A tyrosine on a helix near the end of the target chain offers a binder both an aromatic ring to lean against and a backbone to hydrogen-bond with. The target is a DUF3578 domain-containing protein from Lachnospiraceae, possibly just one domain of it, and the binder is a nanobody.

Target sequence: MNTEDMLKELASLLNSFLIHPKFLEELRTLLKTDLKGKESIFFKILTTQLSNIKNFGSKIYTIDSNEILQGADGHYYSIHLQKSQFNVRLIVYINDENIPYFLCAFNERSGKNRTNYSTYTTVMKERINYFLGDDNYE

Starting nanobody: EVQLVESGGGLVQPGGSLRLSCAASGFSFRFYIMSWVRQAPGKGLEWIGKINVIGRTIYNPSLKSLVTISRDNSKNTLYLQMNSLRAEDTATYYCARLSPDGSDLEYWGQGTTVTVSS

Residues are numbered sequentially along each chain, not by an antibody scheme, and the tyrosine is target Tyr130. The nanobody's CDR1 loop meets it and the target stretch from Asn15 to Leu24. CDR2 lies against target Leu18, Phe131, Asp134 and Tyr137, while CDR3 touches target Pro21 and Lys22.

All interfaces here are modelled, and their effects on binding are computed rather than measured. Each candidate makes one mutation in the working design, meaning the best sequence so far.

## Candidate 1: R30K

Once R30K is in the sequence, affinity is predicted to be about the same. In CDR1, Arg30 rests against target Asn15 and hydrogen-bonds to the backbone of Asn15 and Phe17. Lysine gives up the Phe17 bond but adds one to the Asn15 side chain, so one long, positive donor apparently stands in for another. The working design keeps arginine.

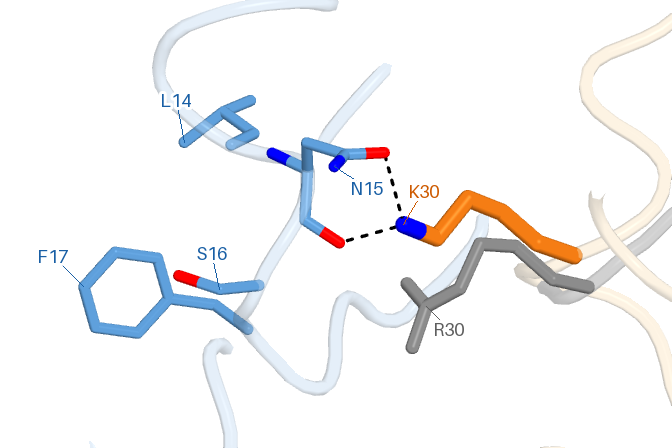
R30K, with the old side chain in gray, the new one in orange, and target Leu14, Asn15, Ser16 and Phe17 in blue. These views use one predicted model apiece and draw its polar contacts as dashes; the text goes by what most predictions agree on, which may be fewer bonds.

## Candidate 2: R56K

Relative to the working design, R56K probably binds about as well. Neither side chain at this CDR2 position has a lasting contact with the target. Elsewhere, binder Trp47 gains a contact with target Tyr137 as binder Asn52 loses one, and binder Ile58 reaches target Asp135. These shifts bring no clear benefit, and Arg56 stays.

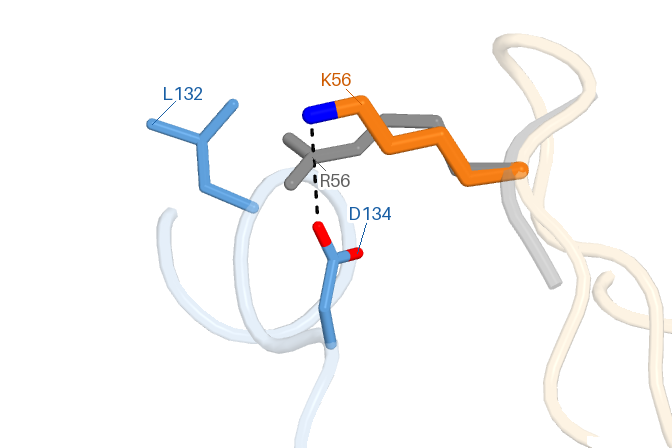
R56K is shown with target Leu132 and Asp134.

## Candidate 3: I33Y

Modelling suggests that, with I33Y, the binder loses a great deal of affinity. Ile33 in CDR1 presses its side chain against target Tyr130 and hydrogen-bonds to it through the binder's backbone. With tyrosine, the complex cannot be placed reliably, so there are no new contacts to interpret. The larger ring may simply not fit, and isoleucine is retained.

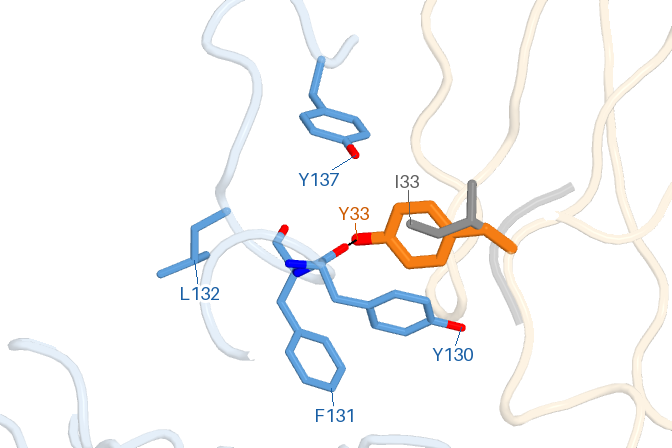
I33Y is shown with target Tyr130, Phe131, Leu132 and Tyr137.

## Candidate 4: F31N

With F31N in place, affinity is expected to be lower. Phe31 in CDR1 lies against target Ile19 and Leu24, and its backbone bonds to Tyr130. The asparagine variant yields no trustworthy binding geometry. A small polar amide is plausibly a poor partner for these hydrophobic side chains, and the mutation is dropped.

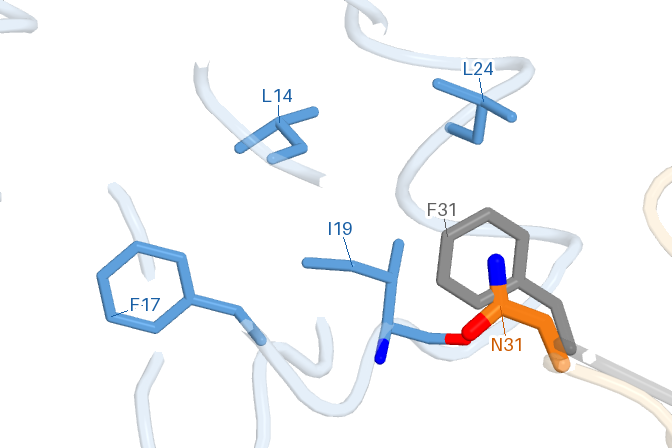
F31N is shown with target Leu14, Phe17, Ile19 and Leu24.

## Candidate 5: F31L

Compared with the working design, F31L is predicted to bind far better. Leucine preserves the packing against target Ile19 and the backbone bond to Tyr130, although the Leu24 contact disappears. The contacts alone do not explain so large a gain. Perhaps a smaller, more flexible hydrophobic group settles in more comfortably than a flat ring. F31L enters the working design.

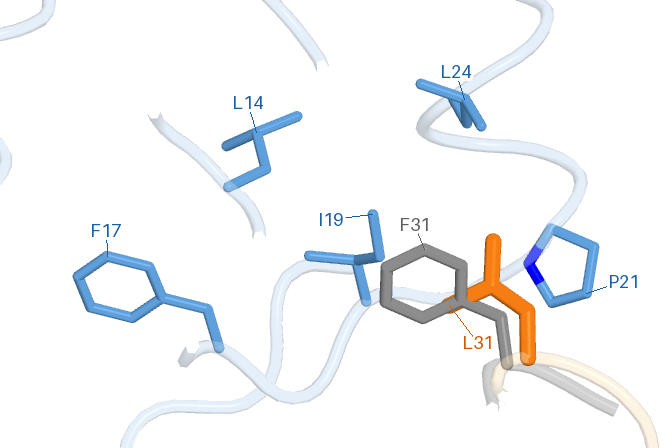
F31L is shown with target Leu14, Phe17, Ile19, Pro21 and Leu24.

## Candidate 6: R30I

Modelling indicates that R30I costs the binder much of its affinity. In the current working design, Arg30 hydrogen-bonds to the target backbone at Leu14, Asn15 and Phe17, where a helix gives way to a loop. Isoleucine only grazes Asn15. Given the earlier tolerance of lysine, this spot seems to need a long, positive donor that can reach the carbonyls at the helix end. Arg30 stays.

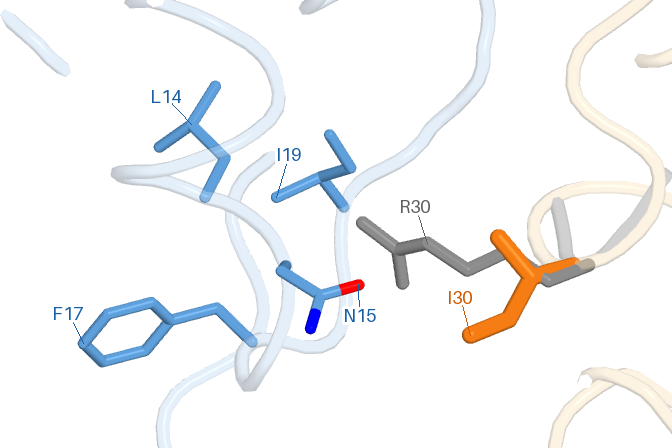
R30I is shown with target Leu14, Asn15, Phe17 and Ile19.

## Candidate 7: I33P

Once I33P is introduced, predicted affinity is far lower. No dependable arrangement of the complex emerges to replace the hold of binder Ile33 on target Tyr130. Proline lacks a backbone amide hydrogen and restricts the chain's shape, so it could disrupt both the hydrogen bond and the packing. The working design is unchanged.

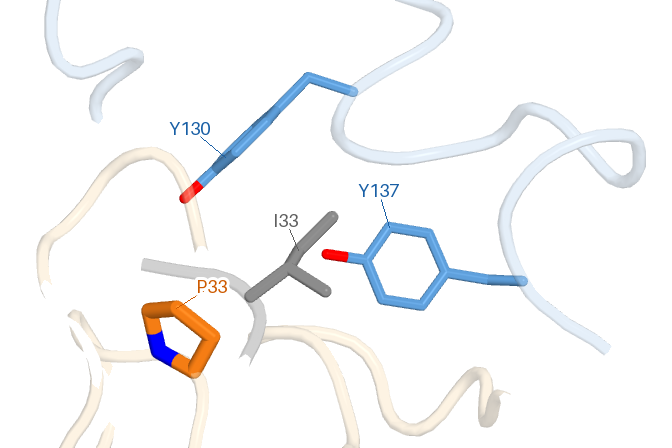
I33P is shown with target Tyr130 and Tyr137.

## Candidate 8: I58K

Relative to the working design, I58K is expected to bind about equally well. Ile58 in CDR2 touches target Asp135 and Tyr137, whereas lysine keeps only Tyr137. Binder Leu31 also picks up target Leu24. The new charge finds no steady polar partner here, despite the acidic residues nearby, and this candidate is set aside.

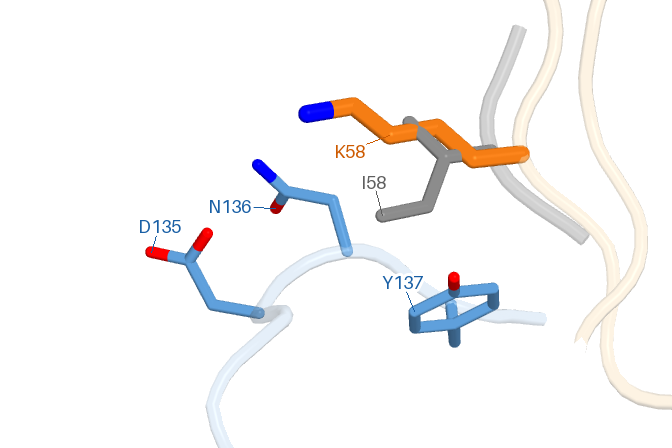
I58K is shown with target Asp135, Asn136 and Tyr137.

## Candidate 9: Y32R

Modelling suggests that affinity falls sharply with Y32R. Tyr32 in CDR1 sits against target Pro21, and aromatic rings are generally good partners for proline. The arginine variant has no reliable modelled position on the target. A flexible, charged chain probably cannot replace that ring-to-ring packing, so Tyr32 remains.

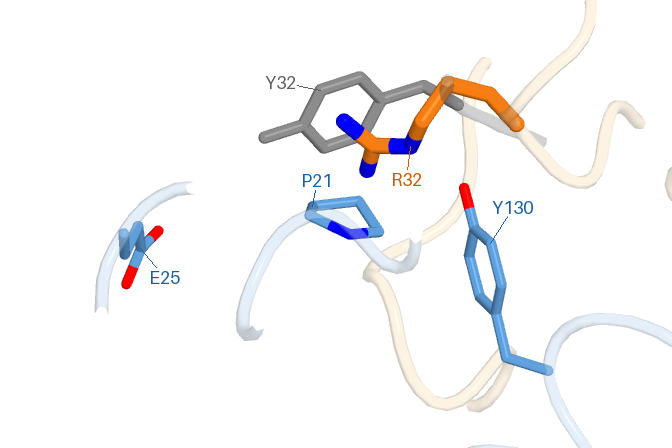
Y32R is shown with target Pro21, Glu25 and Tyr130.

## Candidate 10: N52E

With N52E in the sequence, computed affinity is lower. Both side chains at this CDR2 position merely brush target Phe131, and binder Val53 even gains a contact with target Tyr130, so the contacts do not account for the loss. One possibility is that a negative charge is unwelcome near the target's acidic end. Asn52 is kept.

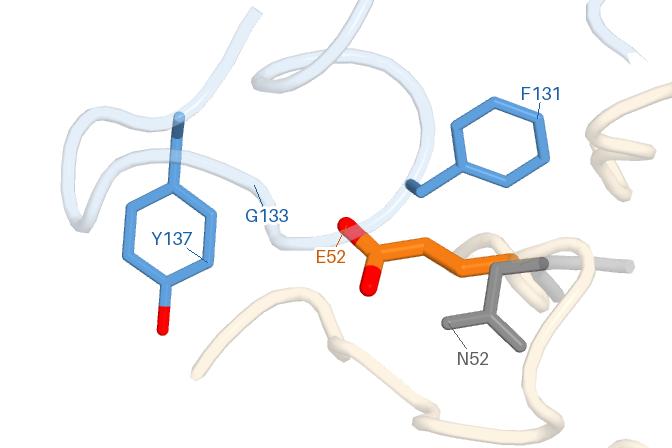
N52E is shown with target Phe131, Gly133 and Tyr137.

## Candidate 11: V53P

Against the working design, V53P is predicted to bind better. Val53 in CDR2 contacts target Phe131, while proline lies against both Tyr130 and Phe131. Its binder neighbours engage too: Asn52 bonds to the backbone of target Tyr130, Ile54 meets Phe131, and Arg56 bonds to the backbone of Leu132. Proline may hold the loop in a shape that matches this helix. V53P joins F31L in the working design.

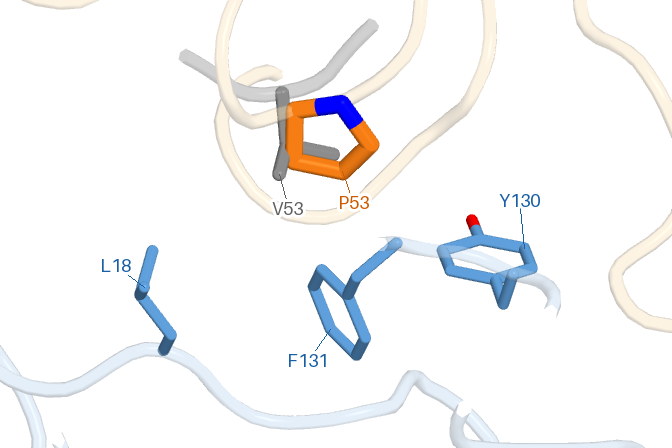
V53P is shown with target Leu18, Tyr130 and Phe131.

## Candidate 12: P100F

In the models, P100F brings a large loss of affinity. Pro100 in CDR3 rests on target Pro21 and Lys22. Phenylalanine also reaches His20 and Tyr130, but the binder shifts on the target.

CDR2 gains contacts with target Tyr137 and Glu138, yet binder Asn52 loses its bond to Tyr130, Pro53 leaves Tyr130, and Ile54 leaves Phe131. The bulky ring seems to win local contacts at the expense of the fit along the helix. The mutation is not kept.

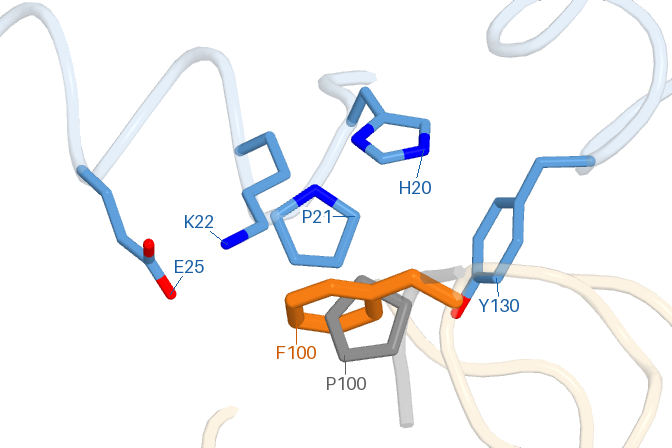
P100F is shown with target His20, Pro21, Lys22, Glu25 and Tyr130.

## Candidate 13: Y59F

Once Y59F is made, predicted affinity is essentially unchanged. Tyr59 in CDR2 makes only glancing contact with target Tyr137, and phenylalanine does the same. The hydroxyl group appears to contribute little at this interface. The working design keeps tyrosine.

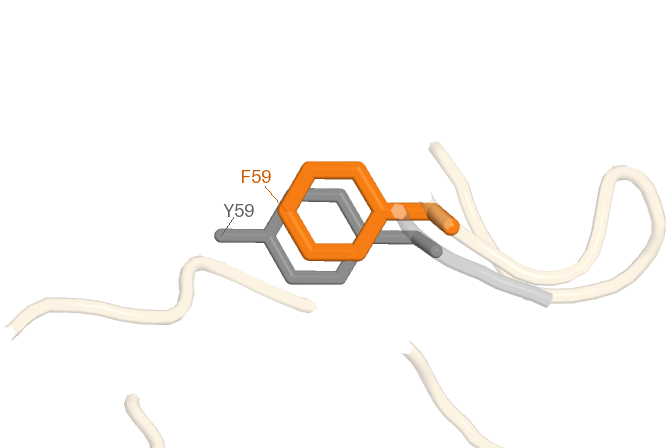
Y59F is shown with no target residue close enough to be drawn.

## Candidate 14: L31V

Relative to the working design, L31V is modelled as binding worse. Valine touches target Pro21 and Leu24 as well as Ile19, and binder Ser28 gains a hydrogen bond to target Arg28. However, the backbone bond from position 31 to target Tyr130 is lost, along with the contacts that binder Asn52, Ile54 and Arg56 gain with V53P. The shorter, beta-branched side chain may seat the binder less well against that helix. Leu31 stays.

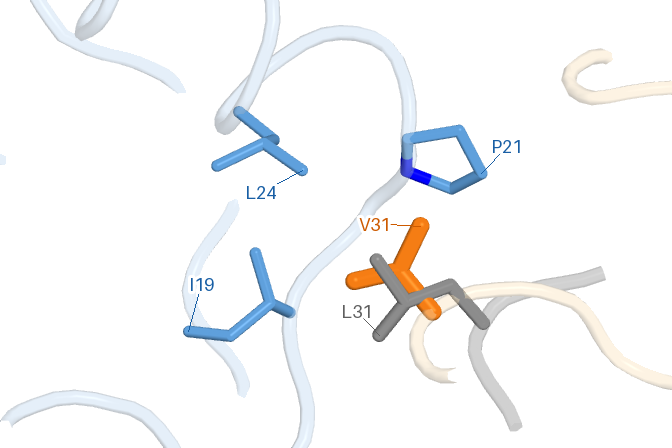
L31V is shown with target Ile19, Pro21 and Leu24.

## Candidate 15: I58K

Modelling suggests that, with I58K on the present working design, the binder gains affinity. Where Ile58 touches target Tyr137, lysine hydrogen-bonds to the Asp135 backbone and lies along Asn136 and Glu138. Binder Thr57 forms a backbone-to-backbone bond with target Glu138. Binder Asn52 and Arg56 take up the packing against Tyr137, although Arg56 stops packing against target Leu132.

The same mutation is neutral in candidate 8, whose sequence differs only in lacking V53P. The proline may position CDR2 so that lysine can engage the target's tail, a reminder that a mutation's value depends on its background. I58K is carried forward.

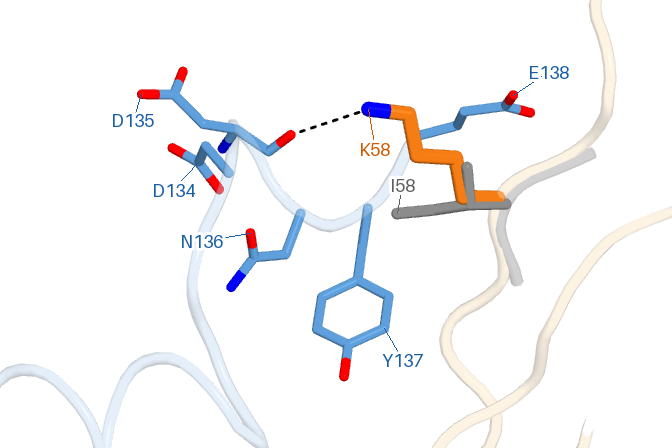
I58K is shown with target Asp134, Asp135, Asn136, Tyr137 and Glu138.

## Candidate 16: P53A

With P53A in place, affinity is expected to be much lower. Alanine keeps proline's contact with target Phe131 but not Tyr130. Binder Asn52 loses its bond to the Tyr130 backbone, and binder Thr57 and Tyr59 lose their backbone bonds to target Glu138. Losses so far along the chain support the idea that proline organizes CDR2 in a way that neither alanine nor valine does. Pro53 is retained.

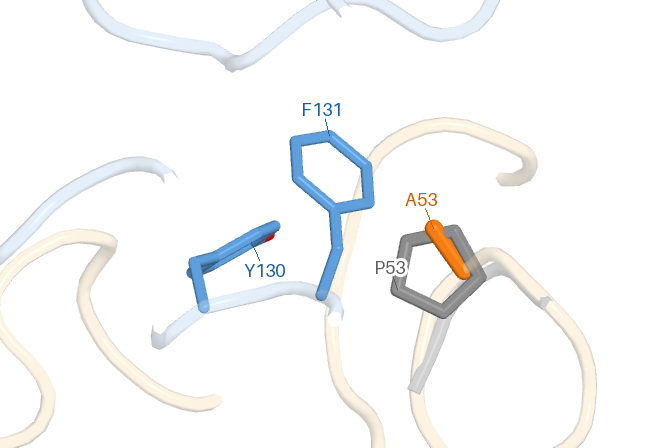
P53A is shown with target Tyr130 and Phe131.

## Candidate 17: P100V

Compared with the working design, P100V is predicted to bind about the same. Valine rests on target Pro21 and Lys22 just as proline does. Taken with the phenylalanine result, this suggests that compact, nonpolar shape matters more at this CDR3 position than proline's rigidity. Pro100 stays.

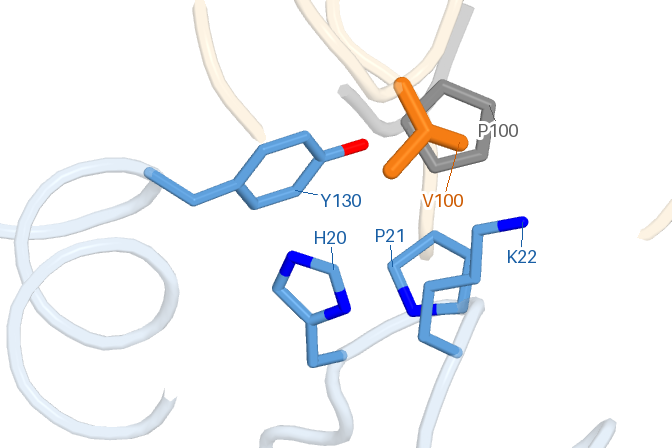
P100V is shown with target His20, Pro21, Lys22 and Tyr130.

## What the target asks of a binder

The best design overall is candidate 15, F31L+V53P+I58K. It is predicted to bind far better than the starting nanobody, and its interface is modelled with confidence.

Final sequence: EVQLVESGGGLVQPGGSLRLSCAASGFSFRLYIMSWVRQAPGKGLEWIGKINPIGRTKYNPSLKSLVTISRDNSKNTLYLQMNSLRAEDTATYYCARLSPDGSDLEYWGQGTTVTVSS

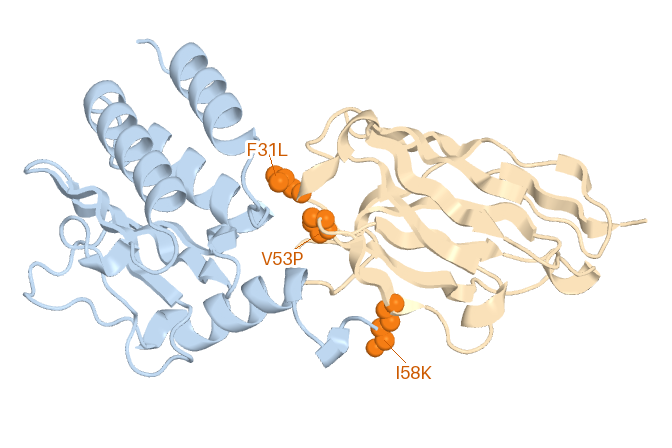
The whole final complex is shown with the target in pale blue, the binder in pale orange, and the side chains of F31L+V53P+I58K as orange spheres.

In CDR1, the predictions favor a long, positive hydrogen-bond donor at position 30, facing the target backbone around Asn15. They prefer leucine at 31 against target Ile19, tyrosine at 32 against Pro21, and isoleucine at 33 against Tyr130, with the backbones of 31 and 33 bonding to that same tyrosine.

In CDR2, they favor proline at 53 against target Tyr130 and Phe131, flanked by a neutral asparagine at 52 that bonds to the helix backbone. With that proline present, lysine at 58 helps the binder engage the target's tail out to Glu138. In CDR3, a compact proline or valine at 100 suits target Pro21 and Lys22.

The predictions argue against aromatic bulk at binder positions 33 and 100, proline at 33, a hydrophobic residue at 30, short side chains at 31, arginine at 32, a negative charge at 52, and alanine at 53. Above all, they favor preserving the fit along the target's Tyr130 helix, even over mutations that add contacts elsewhere.